Researcher: The target is a DUF433 domain-containing protein: MFNQLIISDPAIMMGKPVIAGTRITVELILEKLSTGETIEQILEAHPRLSREAIQAALAFAAEALRAVTVYNTTEVDQ

The starting design is an 88-residue minibinder: MSSSILRLLLLLFAALKGLVPEISEKFKRRGGDDSDESISEVYDFLDDIAELIKEAASSKDGRRITRRAARRARRAIDIILELLELLS

Predicted complex (target, then binder):
Amino acid sequence: MFNQLIISDPAIMMGKPVIAGTRITVELILEKLSTGETIEQILEAHPRLSREAIQAALAFAAEALRAVTVYNTTEVDQ
Amino acid sequence: MSSSILRLLLLLFAALKGLVPEISEKFKRRGGDDSDESISEVYDFLDDIAELIKEAASSKDGRRITRRAARRARRAIDIILELLELLS
Repeated sequence: MFNQLIISDPAIMMGKPVIAGTRITVELILEKLSTGETIEQILEAHPRLSREAIQAALAFAAEALRAVTVYNTTEVDQ
Repeated sequence: MSSSILRLLLLLFAALKGLVPEISEKFKRRGGDDSDESISEVYDFLDDIAELIKEAASSKDGRRITRRAARRARRAIDIILELLELLS
């Protein structure tokens, strides 16, 4: 749903997923959340980000998790 | 599988764990229920993701993901999408 906010371009951050129009990576956003920064703190520190961009970063990581489950399930045989 | 995907999954788990206090407070303000069935689901979801990460990290081939693990991972995705709506 929020996939259009995440761009992977080889010319930007070596192809790492970033928020469109920025050089802020999905990984950086997740790292900040993991250290205890709140969404409001992240938005205040990065005025170019939106709440939707942070949600898109989380959705992108969730899609990566779903891709792992599709590749690795043995029950696809049925 | 690849270390890049495993790293992203570990970051997602850590990010969601860091968000639990914020989510928990929003649920309490919204509903006021002490049992907080949605908060219980968040904790179950974190356990499911942690187990999936552990299984993926220790497995030499990913074919050992059982039907149960796949169902848990699908539920984890649904919970993440629900959390995104809650935070919006």

How does it sit?

Modeller: Binder helices 1 and 3 lie against a largely helical surface. On helix 1, L8, L9, L11, L12, A15 and L19 cover a hydrophobic patch that includes target L30, L33, I39, L58, A61 and L65. On helix 3, I77 meets target L65, and L84 meets L58. All structures and effects here are computed by comparing predicted interfaces, not measured.

Researcher: Briefly, how does the binder swap S88→Q change binding?

Modeller: It leaves predicted binding about as is. Either side chain at this loop end only grazes target R51 and Q55, so the starting design remains the running best.

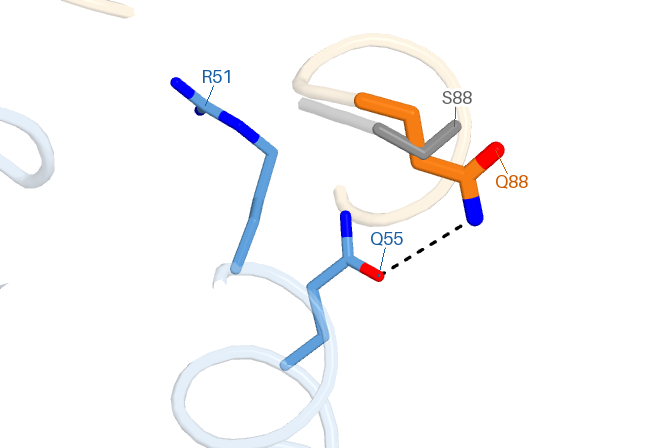
S88→Q near target R51 and Q55, with the old side chain gray, the new one orange and target residues blue. The close-ups each come from a single predicted structure, whose polar contacts are dashed; the text goes by what most predictions agree on, which may be fewer bonds.

Researcher: Is L16→R expected to increase affinity?

Modeller: No, a decrease is expected. The helix 1 leucine only brushes target L58, but with arginine the binder has no reliable placement. A charge may be unwelcome beside that hydrophobic patch. L16 stays.

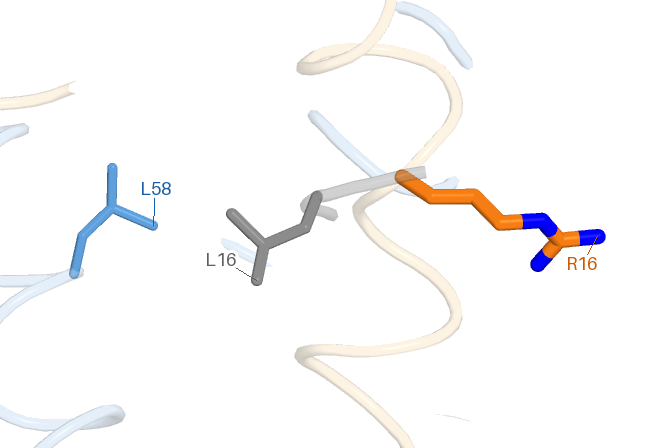
L16→R beside target L58.

Researcher: Rate A70→T, I77→P and I80→L together: helps, hurts or neutral?

Modeller: Hurts, by prediction, so none is kept. Of these helix 3 residues, only I77 had a firm contact, with target L65, and now the binding mode is uncertain. Helix-breaking proline is the likely suspect, though it isn't isolated.

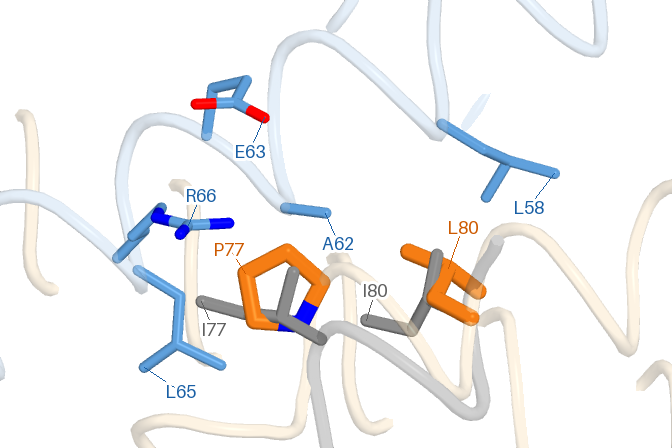
I77→P and I80→L with target L58, A62 and L65.

Researcher: How is binding affected by A14→H, I65→H and L87→S?

Modeller: Hardly at all in the prediction, and the running best stands. Position 14 loosens from target S34, 65 loses faint contacts, and 87 gives up target I39 and a backbone hydrogen bond to R51. The binder shifts, gaining contacts with target V68, T69 and Q55 that may compensate.

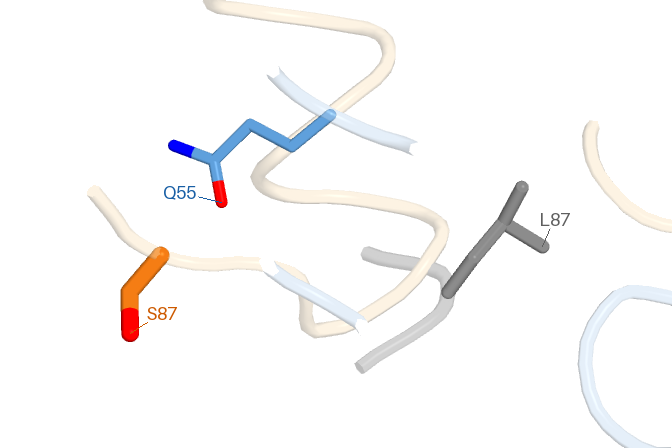
L87→S near target Q55, with the old binder laid onto the new pose.

Researcher: Before I order I5→Q with D78→E, does the pair hurt binding?

Modeller: No, it's predicted to help, and becomes the running best. I5 only skimmed target V68, and neither new residue holds a steady contact. Binder R74 is no longer close to the like-charged target R66, which may help, but direct contacts don't explain the gain.

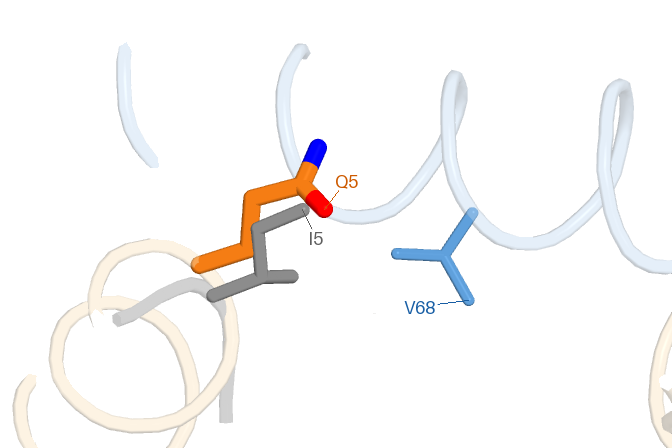
I5→Q near target V68.

Researcher: What do R7→A, L8→F and R74→I do together?

Modeller: They boost predicted binding, and all carry forward. A7 gives up salt bridges to target E27 and E31. In a shifted pose, F8 meets target L30, A61 and L65, where leucine met F60 and A61. R74 only grazed target T69, while I74 nestles against A62, L65 and R66. Better hydrophobic coverage plausibly outweighs the lost bridges, though no single swap can take the credit.

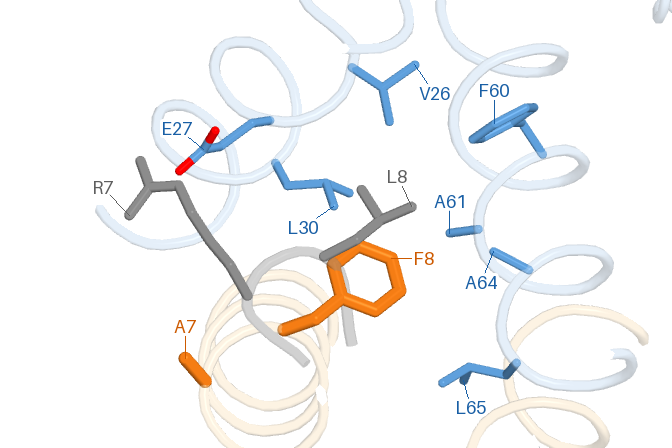
L8→F and R7→A with target E27, L30, A61 and L65.

Researcher: Should L81→Y raise affinity?

Modeller: No, it's expected to fall, so L81 stays. On helix 3, leucine rests against target Q55, L58 and A59. Tyrosine instead reaches A62 and hydrogen-bonds to E63. The binder shifts, and its F8 and L12 lose target L65, suggesting the ring is too large for the original fit.

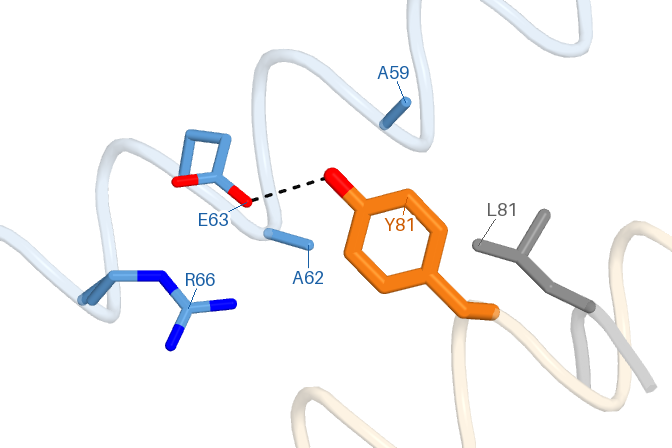
L81→Y near target A59, A62 and E63, with the old binder laid onto the new pose.

Researcher: How would you rate L84→N?

Modeller: It hurts badly in the prediction and is dropped. Leucine sits against target I39 and Q55, while asparagine merely brushes them and R51. The salt bridge from binder E78 to target R66 also goes. A short polar side chain probably cannot seat this end of helix 3.

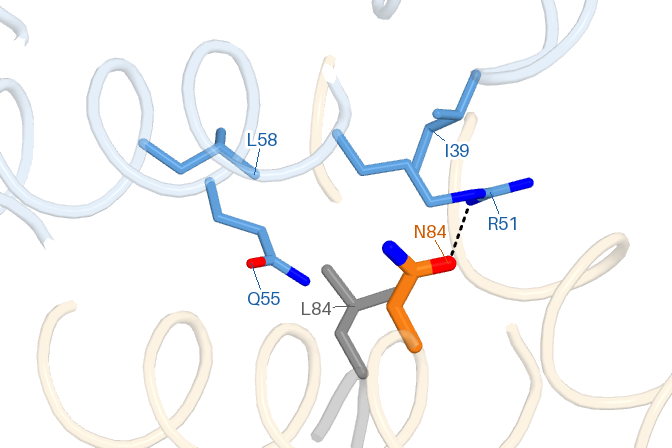
L84→N among target I39, R51 and Q55.

Researcher: How is binding affected by L19→F?

Modeller: Very negatively, as modelled. Leucine on helix 1 fits against target L33 and I39, but phenylalanine leaves no dependable pose. Both are hydrophobic, so shape or size is the likely problem. L19 stays.

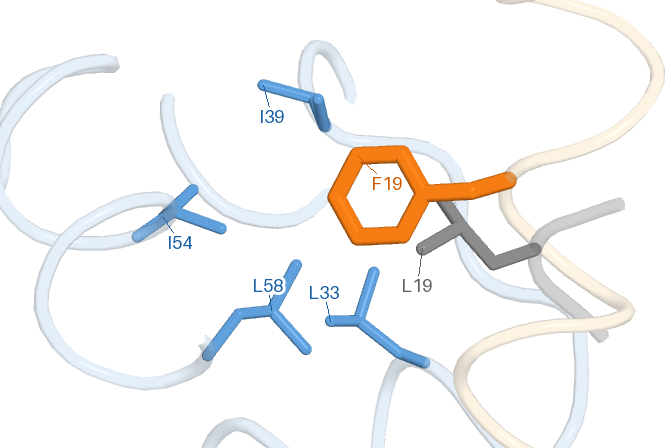
L19→F beside target L33 and I39.

Researcher: Would A14→G with L19→K hurt binding?

Modeller: Yes, predicted binding suffers greatly, and neither is kept. The originals touched target S34, L33 and I39, and now the binder has no clear position. Glycine may loosen helix 1, and lysine brings charge to a hydrophobic spot, but their effects can't be separated.

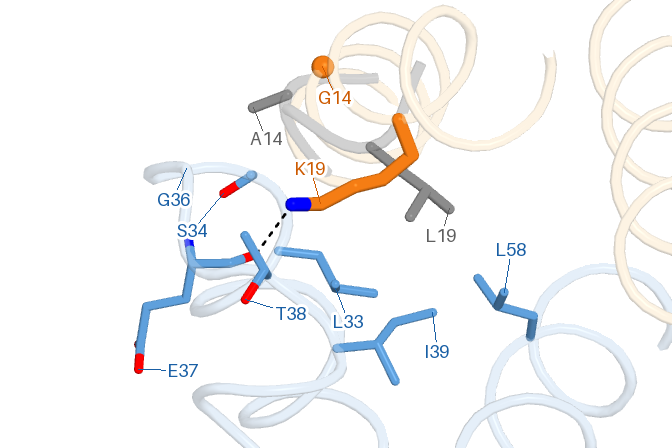
L19→K and A14→G near target L33, S34 and I39.

Researcher: How do A15→R and E85→K change binding?

Modeller: They sharply erode predicted binding and are dropped. A15 tucks against target L30 and L33, whereas E85 only skims Q55. The new complex is too uncertain to read. Arginine crowding the alanine's place is plausible, though lysine may contribute.

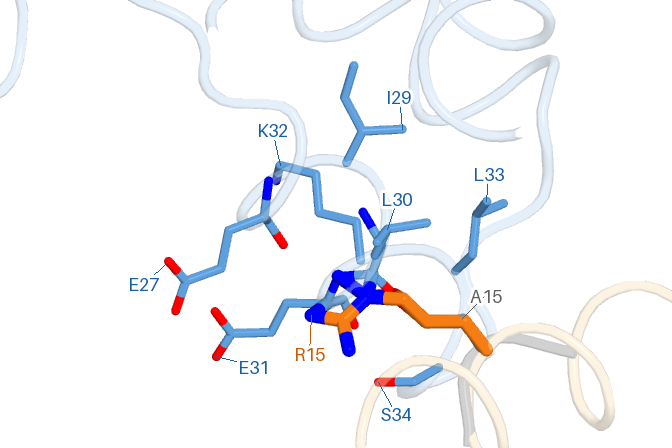
A15→R beside target L30 and L33.

Researcher: Is L84→M expected to increase affinity?

Modeller: Yes, an increase is expected, making this the running best. Methionine keeps leucine's contact with target Q55 but loses I39, so the contacts don't explain it. Perhaps a flexible nonpolar chain settles more easily here.

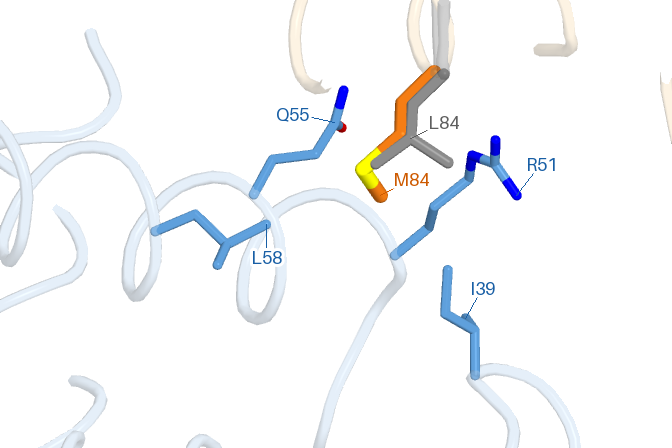
L84→M among target I39, R51 and Q55.

Researcher: Does M84→D help, hurt or do nothing?

Modeller: It's predicted to hurt a great deal, so M84 stays. Aspartate replaces the packing against target Q55 with a hydrogen bond, and forms a salt bridge to R51. Taken with asparagine, this suggests polar bonds can't replace nonpolar bulk here.

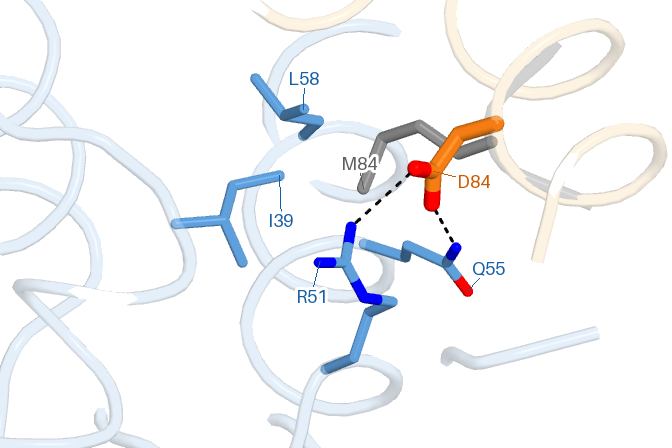
M84→D near target R51 and Q55.

Researcher: How does A70→W affect binding?

Modeller: Strongly for the worse, by prediction, and A70 stays. Alanine touches target L65, and tryptophan adds V68 and T69. However, binder F8 loses target L65, R71 loses T69, and I77 loses L58. The big ring seems to gain contacts at other residues' expense.

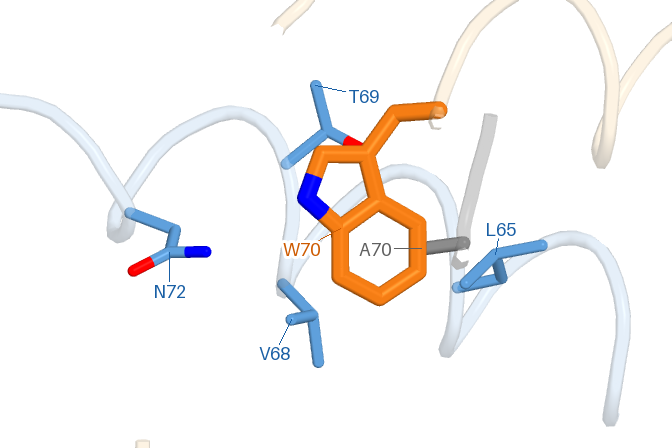
A70→W by target L65, V68 and T69, with the old binder laid onto the new pose.

Researcher: Before I order I74→F, does it hurt?

Modeller: Yes, modelled binding suffers heavily, so I74 stays. Phenylalanine keeps target L65 and R66 but trades A62 for T69. The binder shifts, with its F8 and A70 leaving target L65. A compact aliphatic side chain appears to fit better.

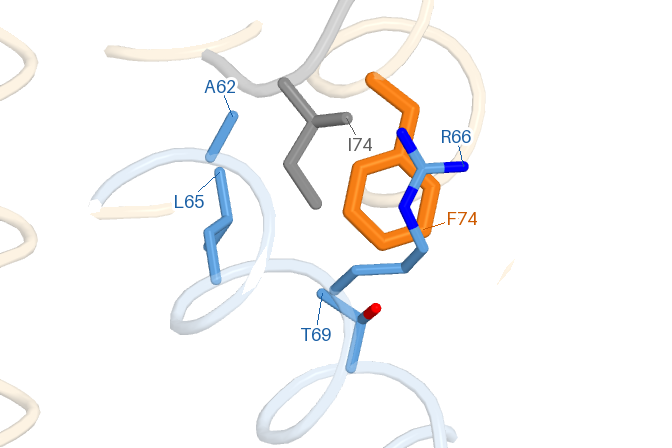
I74→F with target A62, L65, R66 and T69.

Researcher: What does L12→V do?

Modeller: It boosts predicted binding and becomes the running best. Leucine on helix 1 touched target L30, A61 and L65, and valine keeps only L65. Binder I77 gains target A61, and binder K26 is no longer near the like-charged target R51. The smaller residue may let its neighbours settle better.

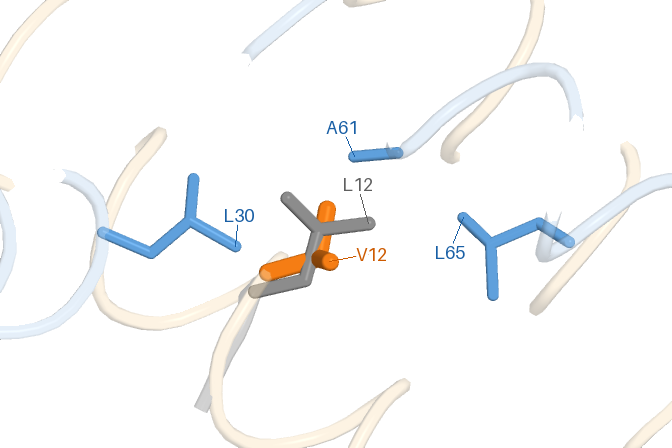
L12→V with target L30, A61 and L65.

Researcher: Are binder I39→V and I77→T expected to raise affinity?

Modeller: No, a decrease is expected, and neither is kept. Position 39, on helix 2, has no steady target contact either way. T77 holds target L58 and A62 but loses A61, and binder K26 again approaches target R51. Threonine's polarity is the likelier cause, though it isn't isolated.

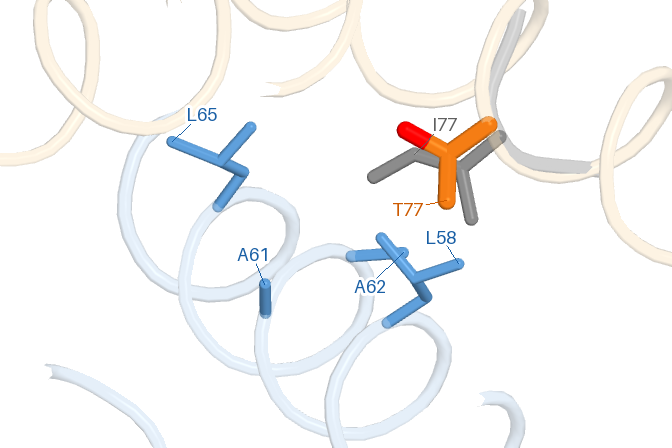
I77→T with target L58, A61 and A62.

Researcher: Which design comes out best overall?

Modeller: The one carrying I5→Q, R7→A, L8→F, L12→V, R74→I, D78→E and L84→M. It has a confidently modelled interface and is predicted to bind far better than the start: MSSSQLAFLLLVFAALKGLVPEISEKFKRRGGDDSDESISEVYDFLDDIAELIKEAASSKDGRRITRRAARRAIRAIEIILELMELLS

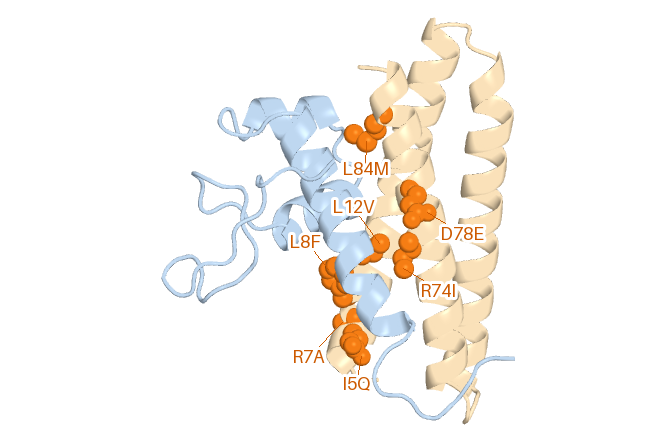
The final complex, target pale blue and binder pale orange, with side chains that differ from the start as orange spheres.

Researcher: So what does this target want from a binder?

Modeller: The predictions favor well-fitted hydrophobic side chains from two helices. On helix 1, binder F8 covers target L30, A61, A64 and L65, beside a compact V12. Small A15 meets target L30, and L19 fits L33, I39 and L58. On helix 3, they favor small A70, aliphatic I74, I77 and L81 along target Q55 to R66, and methionine at 84. Salt bridges accompany this core, from binder K26, R67 and E78 to target E40, E75 and R66, respectively.

They disfavor aromatic rings at binder 19, 70, 74 and 81, arginine at 16, and short polar residues at 84. Less certainly, since these came with other swaps, they disfavor charge at 15 or 19 and proline or threonine at 77. Extra bulk or a new polar bond is not, by itself, expected to improve binding.